# Fitting an antibody to the acidic face of HyaF

This site on hydrogenase-1 operon protein HyaF, from Candidatus Kryptonia, poses a mixed chemical problem. A helix crowded with glutamate and aspartate lies beside strands that expose hydrophobic side chains. A binder has to cover the greasy patch while making up for the water it strips from nearby carboxylates.

The target sequence: MQPDLMNAVFLLSEIKHALVDLKNEGKKKVINLSNFPLSNDEARFIDEKLGRGNVKIIYEGTELTVWQETGISGVWWGEYRNSNGKVILRTIEITFYPELAMSQIEDIEEGIDKLDEILKDLKGV

The starting antibody Fv: VH: EVKLVESGGGLVKPGGSLKLSCTASGIDFDKSRMSWVRQIPEKRLEWVASIHTTGRGFYPDSVKGRFTISRDNVRNILYLQMSSLRSEDTALYYCARGRRFDYWGQGTLVTVSS VL: DIVMTQAAFSNPVTLGTSASISCRSTKSLLGNGPWPYLYWYLQKPGQSPQLLIYQNLIRASGVPDRFSSSGSGTDFTLRISRVEAEDVGVYYCAQGLQRPYTFGGGTKLEIK

Co-folded model of the target and the binder:
């Protein structure tokens, strides 16, 4: 007896369309799985079909976030936790790399200032 | 557990000066970007200043040149030095943590009136 | 400067029903990816603002899952399912894409 896979097929089709847009236009997408109506059987089916790739990215701030590339290039699992360790958001992210893992320009500005201070202290010794 | 406590507000005449403080506990202050945000009661919020962990401050045009944000990373204190105060600077001044303002203090009231 | 626009009032809602609060920006809040730099705050009566949602999708710690936000690069909607008495207050949207960081004028949510 096959499980009902209607929503799983819809999700895989959405992922494929997003990958075509990523390839042709560089357009990135985030799919919010927390609001996606998947049965347990459908969720297991999607997990098995997407598989695991070779890249995992971990943000170790106050809140833990993990991105795992699937076996399909450009398709990433996202798992966002609150400060108590509870998962609050699950995503599929269609992208070259997860944007929220990137250093932002304002943080790089701060990094330059920090290096300036370090170099100053070394010259002043 | 996170606690941000502002102080130093009060009544000041136009053209005067005032220095606000915000004492932080329960956060990793020396690794946090900090900001001041002000609010006229029951009106909009306005970003006033942000400071990087290194002490570099950033300001909107409305306060640039008159306000100076600073920090003491040893004592975990954020400051706002206000000069050339105007009546439109009257507001409740909050200190807030991080890029997303995920923690706020209770605010300290600054009244600029002749 | 990016201007954030909200209506000053929502219609009063009945407890247990859904409410929606709109926010519009004069510029797309998308950076170089799919995450809008849009933030929602709640100020309950007599209290400081508290963060509800950041990057349009991610709930802050302690925020119930009945709060959600959706939208594109310039038009955003905060949705509150099953409104409770403690949801009363003023809801602000804000952008964190570029300085100066700016807030909407706030939308007051009232219970019938």
């Amino acid at each position: 007896m096959q499980p009902d896979l209607m929503n799983a097929v819809f999700l895989l089709s959405e992922i494929k369309h997003a990958l075509v847009d990523l390839k042709n236009e560089g357009k990135k997408k985030v799919i919010n799985l927390s609001n996606f109506p998947l049965s347990n059987d459908e969720a297991r089916f999607i997990d098995e079909k997407l598989g695991r790739g070779n890249v995992k990215i971990i943000y170790e701030g106050t809140e833990l976030t993990v991105w795992q590339e699937t076996g399909i290039s450009g398709v990433w699992w996202g798992e966002y936790r609150n400060s108590n360790g509870k998962v609050i958001l699950r995503t599929i992210e269609i992208t070259f790399y997860p944007e929220l893992a990137m250093s932002q320009i304002e943080d790089i500005e701060e990094g330059i200032d920090k290096l300036d201070e370090i170099l100053k202290d070394l010259k002043g010794v | 557990e996170v606690k941000l406590v502002e102080s130093g507000g009060g009544l000041v005449k136009p053209g005067g000066s005032l220095k606000l403080s915000c004492t932080a506990s329960g956060i990793d202050f020396d690794k946090s970007r900090m900001s001041w945000v002000r609010q006229i009661p029951e009106k909009r919020l306005e970003w006033v200043a942000s400071i990087h962990t290194t002490g570099r401050g950033f300001y909107p045009d409305s306060v640039k040149g008159r306000f100076t944000i600073s920090r003491d990373n040893v004592r975990n204190i954020l400051y706002l030095q206000m000069s050339s105060l105007r009546s439109e600077d009257t507001a409740l001044y909050y200190c807030a943590r991080g890029r997303r303002f995920d923690y706020w203090g209770q605010g300290t009231l600054v009244t600029v009136s002749s | 400067d990016i201007v954030m626009t909200q209506a000053a009032f929502s219609n009063p809602v009945t407890l247990g029903t859904s409410a929606s609060i709109s926010c519009r920006s004069t510029k797309s809040l998308l950076g170089n990816g799919p995450w809008p730099y849009l933030y929602w705050y709640l100020q309950k009566p007599g209290q400081s603002p508290q963060l509800l949602i950041y990057q349009n999708l991610i709930r802050a710690s302690g925020v119930p899952d009945r709060f959600s936000s959706s939208g594109s690069g310039t038009d955003f909607t905060l949705r509150i399912s099953r409104v409770e008495a403690e949801d009363v207050g003023v809801y602000y949207c804000a952008q964190g894409l570029q300085r100066p960081y700016t807030f909407g004028g706030g939308t007051k949510l009232e219970i019938k």

Every structure and binding outcome here is computed from a model, not measured. H: and L: mark the heavy and light chains, target residues have no prefix, and numbering is sequential along each chain.

At the start, H:R33, H:R56, H:R99 and L:R99 form salt bridges with the acidic helix, while CDR-L1 and CDR-L2 lie against the strands. Each trial mutates the best design so far, called the reference.

## CDR-L1 and the contacts around E63

Trial 1 tries L:W35F, and predicted binding drops. In CDR-L1, the tryptophan rests against V30, Y80, L89, E93, E99 and L100, and its backbone hydrogen-bonds to E99. A smaller ring may cover too little of this patch in these surroundings, but the mutant cannot be placed reliably enough to tell.

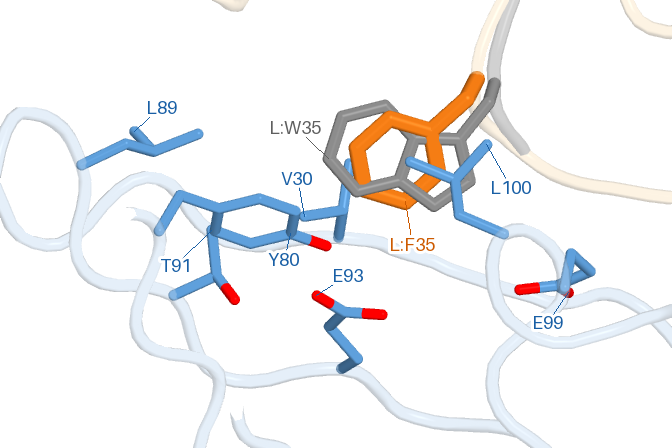
L:W35F, with the old side chain gray, the new one orange, and target residues including V30, Y80, L89 and L100 blue. Dashes in these pictures mark polar contacts in a single prediction; the discussion ignores those that don't recur across predictions.

In trial 2, it seems that L:G33T is unfavorable to modeled binding. This CDR-L1 glycine hydrogen-bonds to E99 through its backbone. Branched threonine may restrict a loop shape that glycine allows, though there is no dependable mutant structure to confirm it.

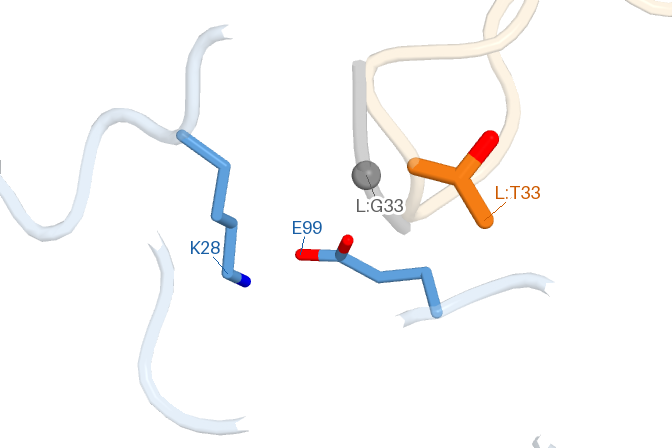
L:G33T beside K28 and E99.

Once trial 3 introduces H:R100K + L:W35F + L:S61T, the predicted interaction weakens. Besides replacing the tryptophan, this alters the CDR-H3 arginine paired with E63 and the CDR-L2 serine hydrogen-bonded to S83. The resulting complex is uncertain, and since L:W35F is unfavorable alone, the other mutations cannot be judged.

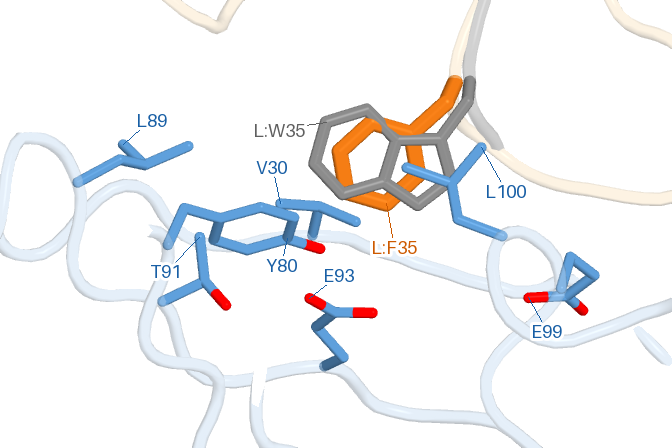
L:W35F, one of this trial's mutations, among V30, Y80, L89, E99 and L100.

Trial 4 tries H:R100L + L:Y54I, and binding falls, according to the model. Leucine cannot keep the arginine's salt bridge to E63, a residue that framework L:Y54 also grazes. Losing that charge partner is a plausible cause, although the new contacts are unresolved. The starting design remains the reference.

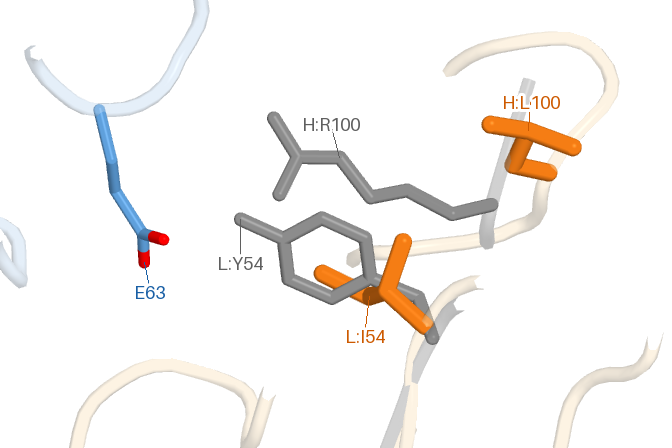
H:R100L + L:Y54I around E63.

## The light chain against the strands

In trial 5, L:P34Y + L:I58L appears strongly favorable to predicted binding. The CDR-L1 proline touches K28, K29, V30 and E99. Tyrosine keeps those neighbors, reaches E93, T95 and P98, and hydrogen-bonds with E93 and E99. In CDR-L2, leucine extends the isoleucine's contact with Y80 to I88 and L89.

Tyrosine plausibly suits this spot because its ring covers surface while its hydroxyl can satisfy a carboxylate, but the credit cannot be divided between the mutations. Elsewhere, H:R33 gains a salt bridge to E110, while L:N32 loses K28 and L:Q55 loses L100. Both mutations enter the reference.

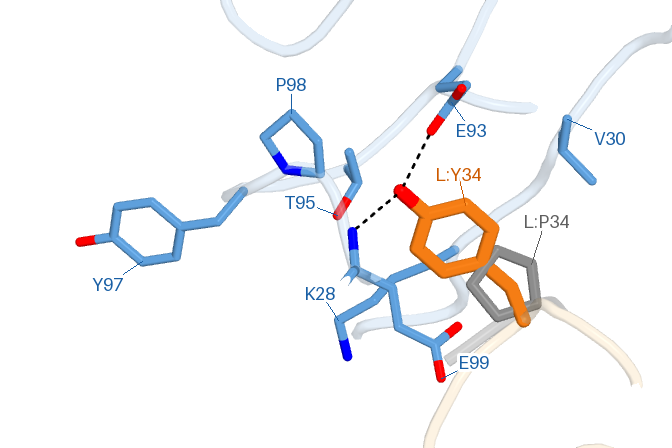
L:P34Y with K28, V30, E93, T95, P98 and E99.

With L:L57M introduced in trial 6, the modeled interaction persists about unchanged. This CDR-L2 side chain gives up L89 and touches V30 instead, apparently an even exchange of hydrophobic contacts. The reference keeps leucine.

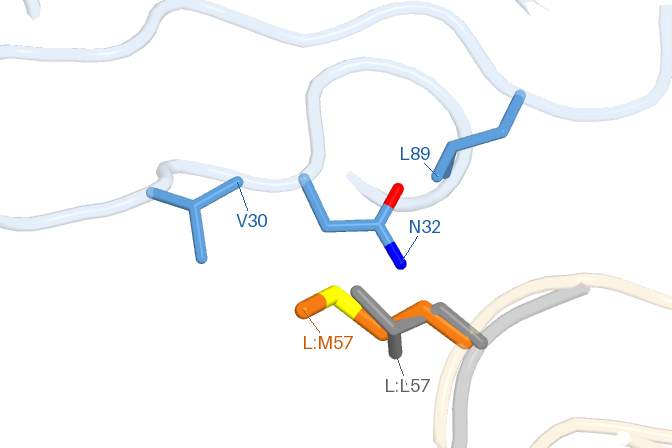
L:L57M near V30, N32 and L89.

Trial 7 tries L:W35F + L:Y37R + L:L57M, and predicted binding rises. In CDR-L1, L:R37 preserves the tyrosine's hydrogen bond to Q104 and adds a salt bridge to E99. Phenylalanine retains Y80, L89, L100 and the backbone bond to E99, but covers less than tryptophan. Methionine now spans V30, N32 and L89, and L:Q55 regains L100.

The new charge pair is a tempting explanation, but it is never tested alone, and the changes from trial 5 may also make the smaller ring easier to accept. All three mutations are carried forward, including one that was unfavorable by itself in the starting design.

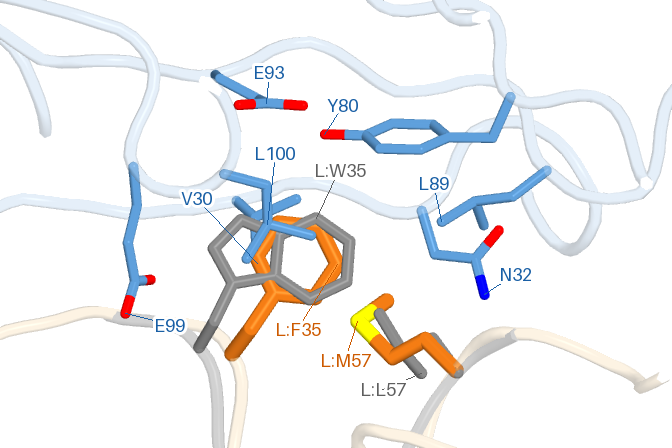
L:W35F + L:L57M against V30, N32, Y80, L89 and L100.

## CDR-H2 and the acidic helix

In trial 8, H:R56N + L:M57I looks unfavorable to computed binding. The CDR-H2 arginine only brushes D113 in this reference, whereas asparagine hydrogen-bonds to it, as does H:H52. However, isoleucine loses the methionine's contact with V30, and light-chain contacts slip elsewhere at K29, L89 and L100. Looser packing, or less positive charge beside the acidic helix, may outweigh the new bonds. Neither mutation is kept.

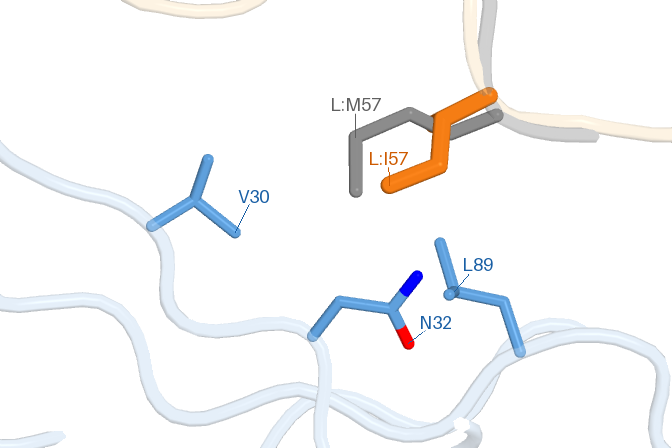
L:M57I with V30, N32 and L89.

Once H:H52Y is introduced in trial 9, the predicted interaction strengthens. Histidine lies against E109 and E110, while tyrosine also reaches E106 and hydrogen-bonds to E109. Nearby, H:T54 gains a hydrogen bond to D113. Here the gain belongs to a single mutation, probably because the longer side chain covers more helix and brings a donor to a carboxylate. It joins the reference.

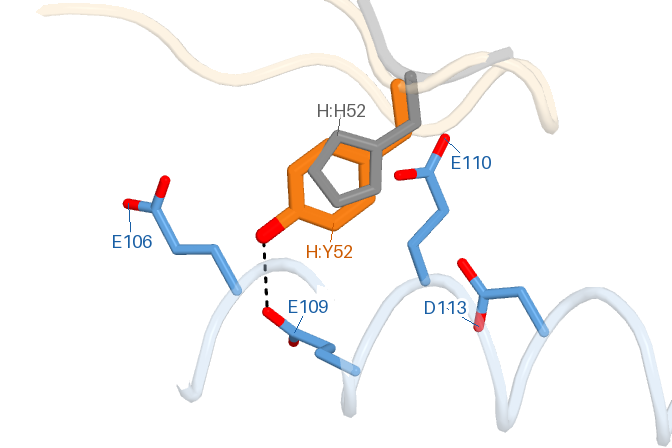
H:H52Y facing E106, E109, E110 and D113.

## Around the rim

Trial 10 tries H:D30S + L:R59N, and modeled binding holds about steady. Neither residue at H:30, in CDR-H1, makes lasting contact with the target. In CDR-L2, the arginine's hydrogen bond to the I88 backbone gives way to a glancing touch, while H:R33 gains packing against E106. The lost bond may be minor or compensated. The reference stays as it is.

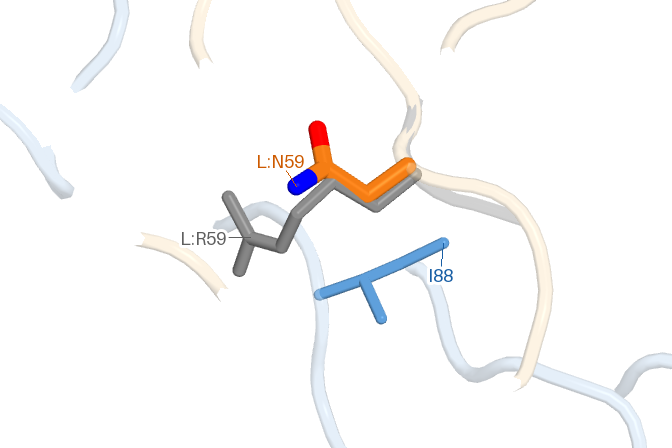
L:R59N beside I88.

In trial 11, L:Q98E seems inconsequential for predicted binding and is not adopted. Neither side chain at this CDR-L3 position steadily engages the target, which may explain why an added negative charge is tolerated. L:Q55 loses its contact with L100 at no evident cost.

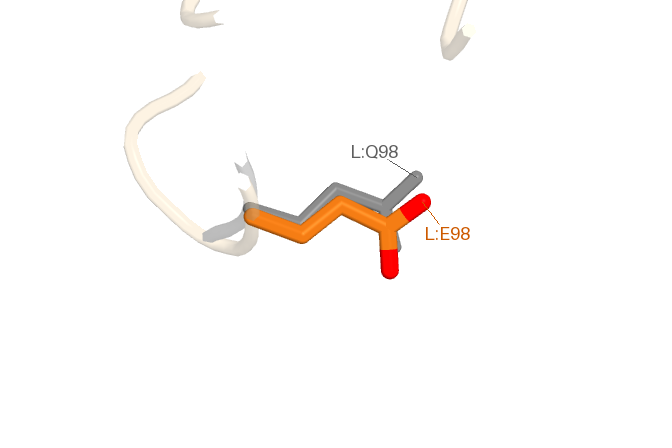
L:Q98E, with no target residue near enough to draw.

## The light chain near E99, S83 and E63

Once trial 12 introduces L:G33E + L:S61P, the modeled interaction weakens sharply. Glutamate only skims E99, L100 and Q104, and the salt bridge from L:R37 to E99 disappears, perhaps disturbed by the added acid. Proline, lacking both a hydroxyl and a backbone NH, loses the serine's hydrogen bonds to S83. Either change could be responsible, and both are discarded.

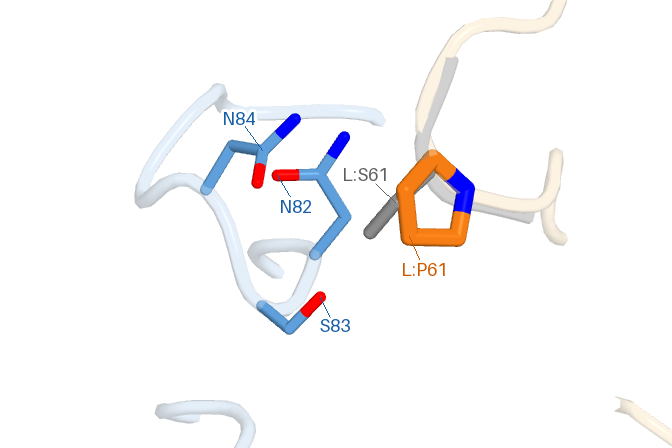
L:S61P beside N82, S83 and N84.

Trial 13 tries L:G33R + L:Y34Q + L:M57V, and predicted binding drops steeply. Arginine reaches Q104. Glutamine still hydrogen-bonds to E93 and picks up P98 and L100, but gives up the tyrosine's contacts with K28, K29 and T95. Valine keeps L89 and loses V30. Both L:F35 and L:R37 lose their bonds to E99, suggesting that the loop sits differently. The reference is unchanged.

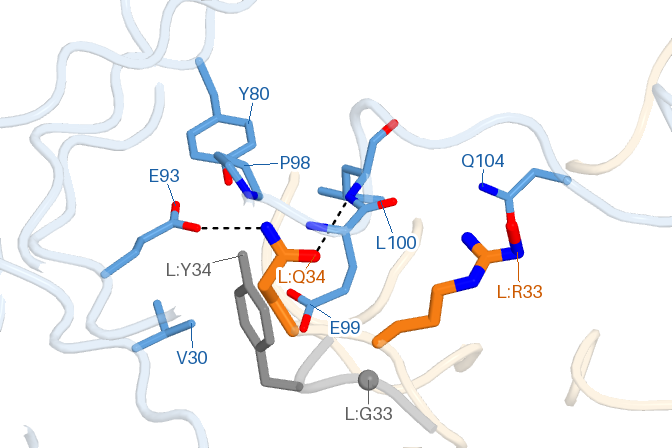
L:Y34Q + L:G33R with V30, E93, P98, E99, L100 and Q104.

In trial 14, L:Y34D + L:Y54S appears highly unfavorable to computed binding. Aspartate still touches K28 and V30, but forfeits the tyrosine's hydrogen bonds and puts a negative charge close to E93 and E99. Serine loses the hydrogen bond that L:Y54 makes to E63 in this reference. Repulsion and lost bonds probably both contribute, and neither mutation is kept.

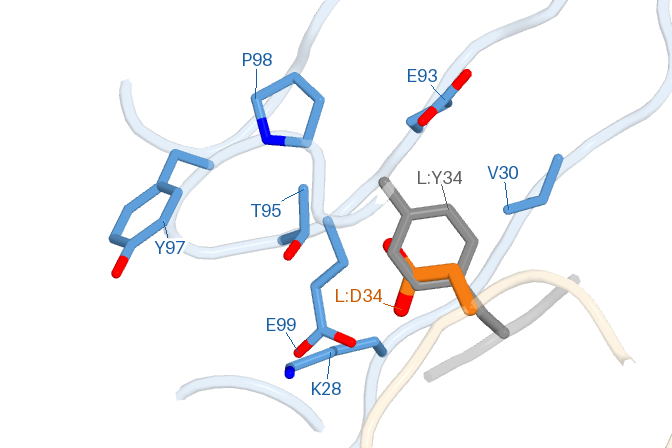
L:Y34D among K28, V30, E93 and E99.

## The whole interface

The best design comes from trial 9 and carries H:H52Y + L:P34Y + L:W35F + L:Y37R + L:L57M + L:I58L. It is predicted to bind far better than the start, with moderate confidence in the modeled interface.

Its sequence: VH: EVKLVESGGGLVKPGGSLKLSCTASGIDFDKSRMSWVRQIPEKRLEWVASIYTTGRGFYPDSVKGRFTISRDNVRNILYLQMSSLRSEDTALYYCARGRRFDYWGQGTLVTVSS VL: DIVMTQAAFSNPVTLGTSASISCRSTKSLLGNGYFPRLYWYLQKPGQSPQLLIYQNMLRASGVPDRFSSSGSGTDFTLRISRVEAEDVGVYYCAQGLQRPYTFGGGTKLEIK

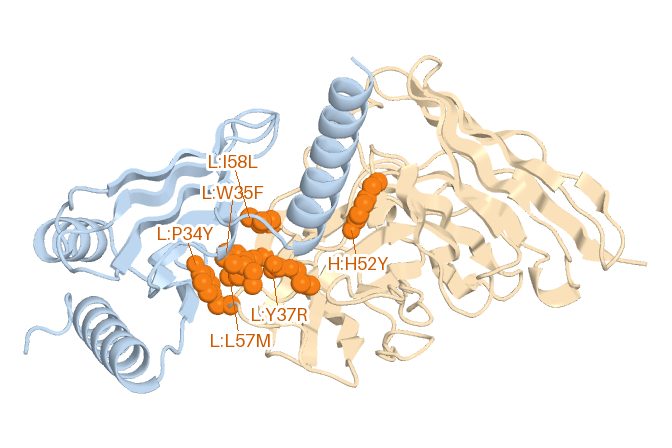
The final complex, with the target pale blue, the binder pale orange and the mutated side chains as orange spheres.

The predictions favor meeting this target's carboxylates with positive charges and hydrogen-bond donors. Along the acidic helix, that means arginines at H:33, H:56, H:99 and L:99, plus tyrosine at H:52, the only gain shown in isolation. L:R37 pairs with E99, while H:R100 and L:Y54 attend to E63.

Over the strands, they favor tyrosine at L:34, an aromatic ring at L:35, and hydrophobic side chains that reach across the patch, here L:M57 and L:L58, with L:S61 bonding to S83 at the edge. Much of this evidence comes from combined mutations, so these residues are best treated as a set. With the same caution, the predictions argue against replacing L:G33, placing acids near E93 and E99, using beta-branched residues at L:57, or removing the partners of E63.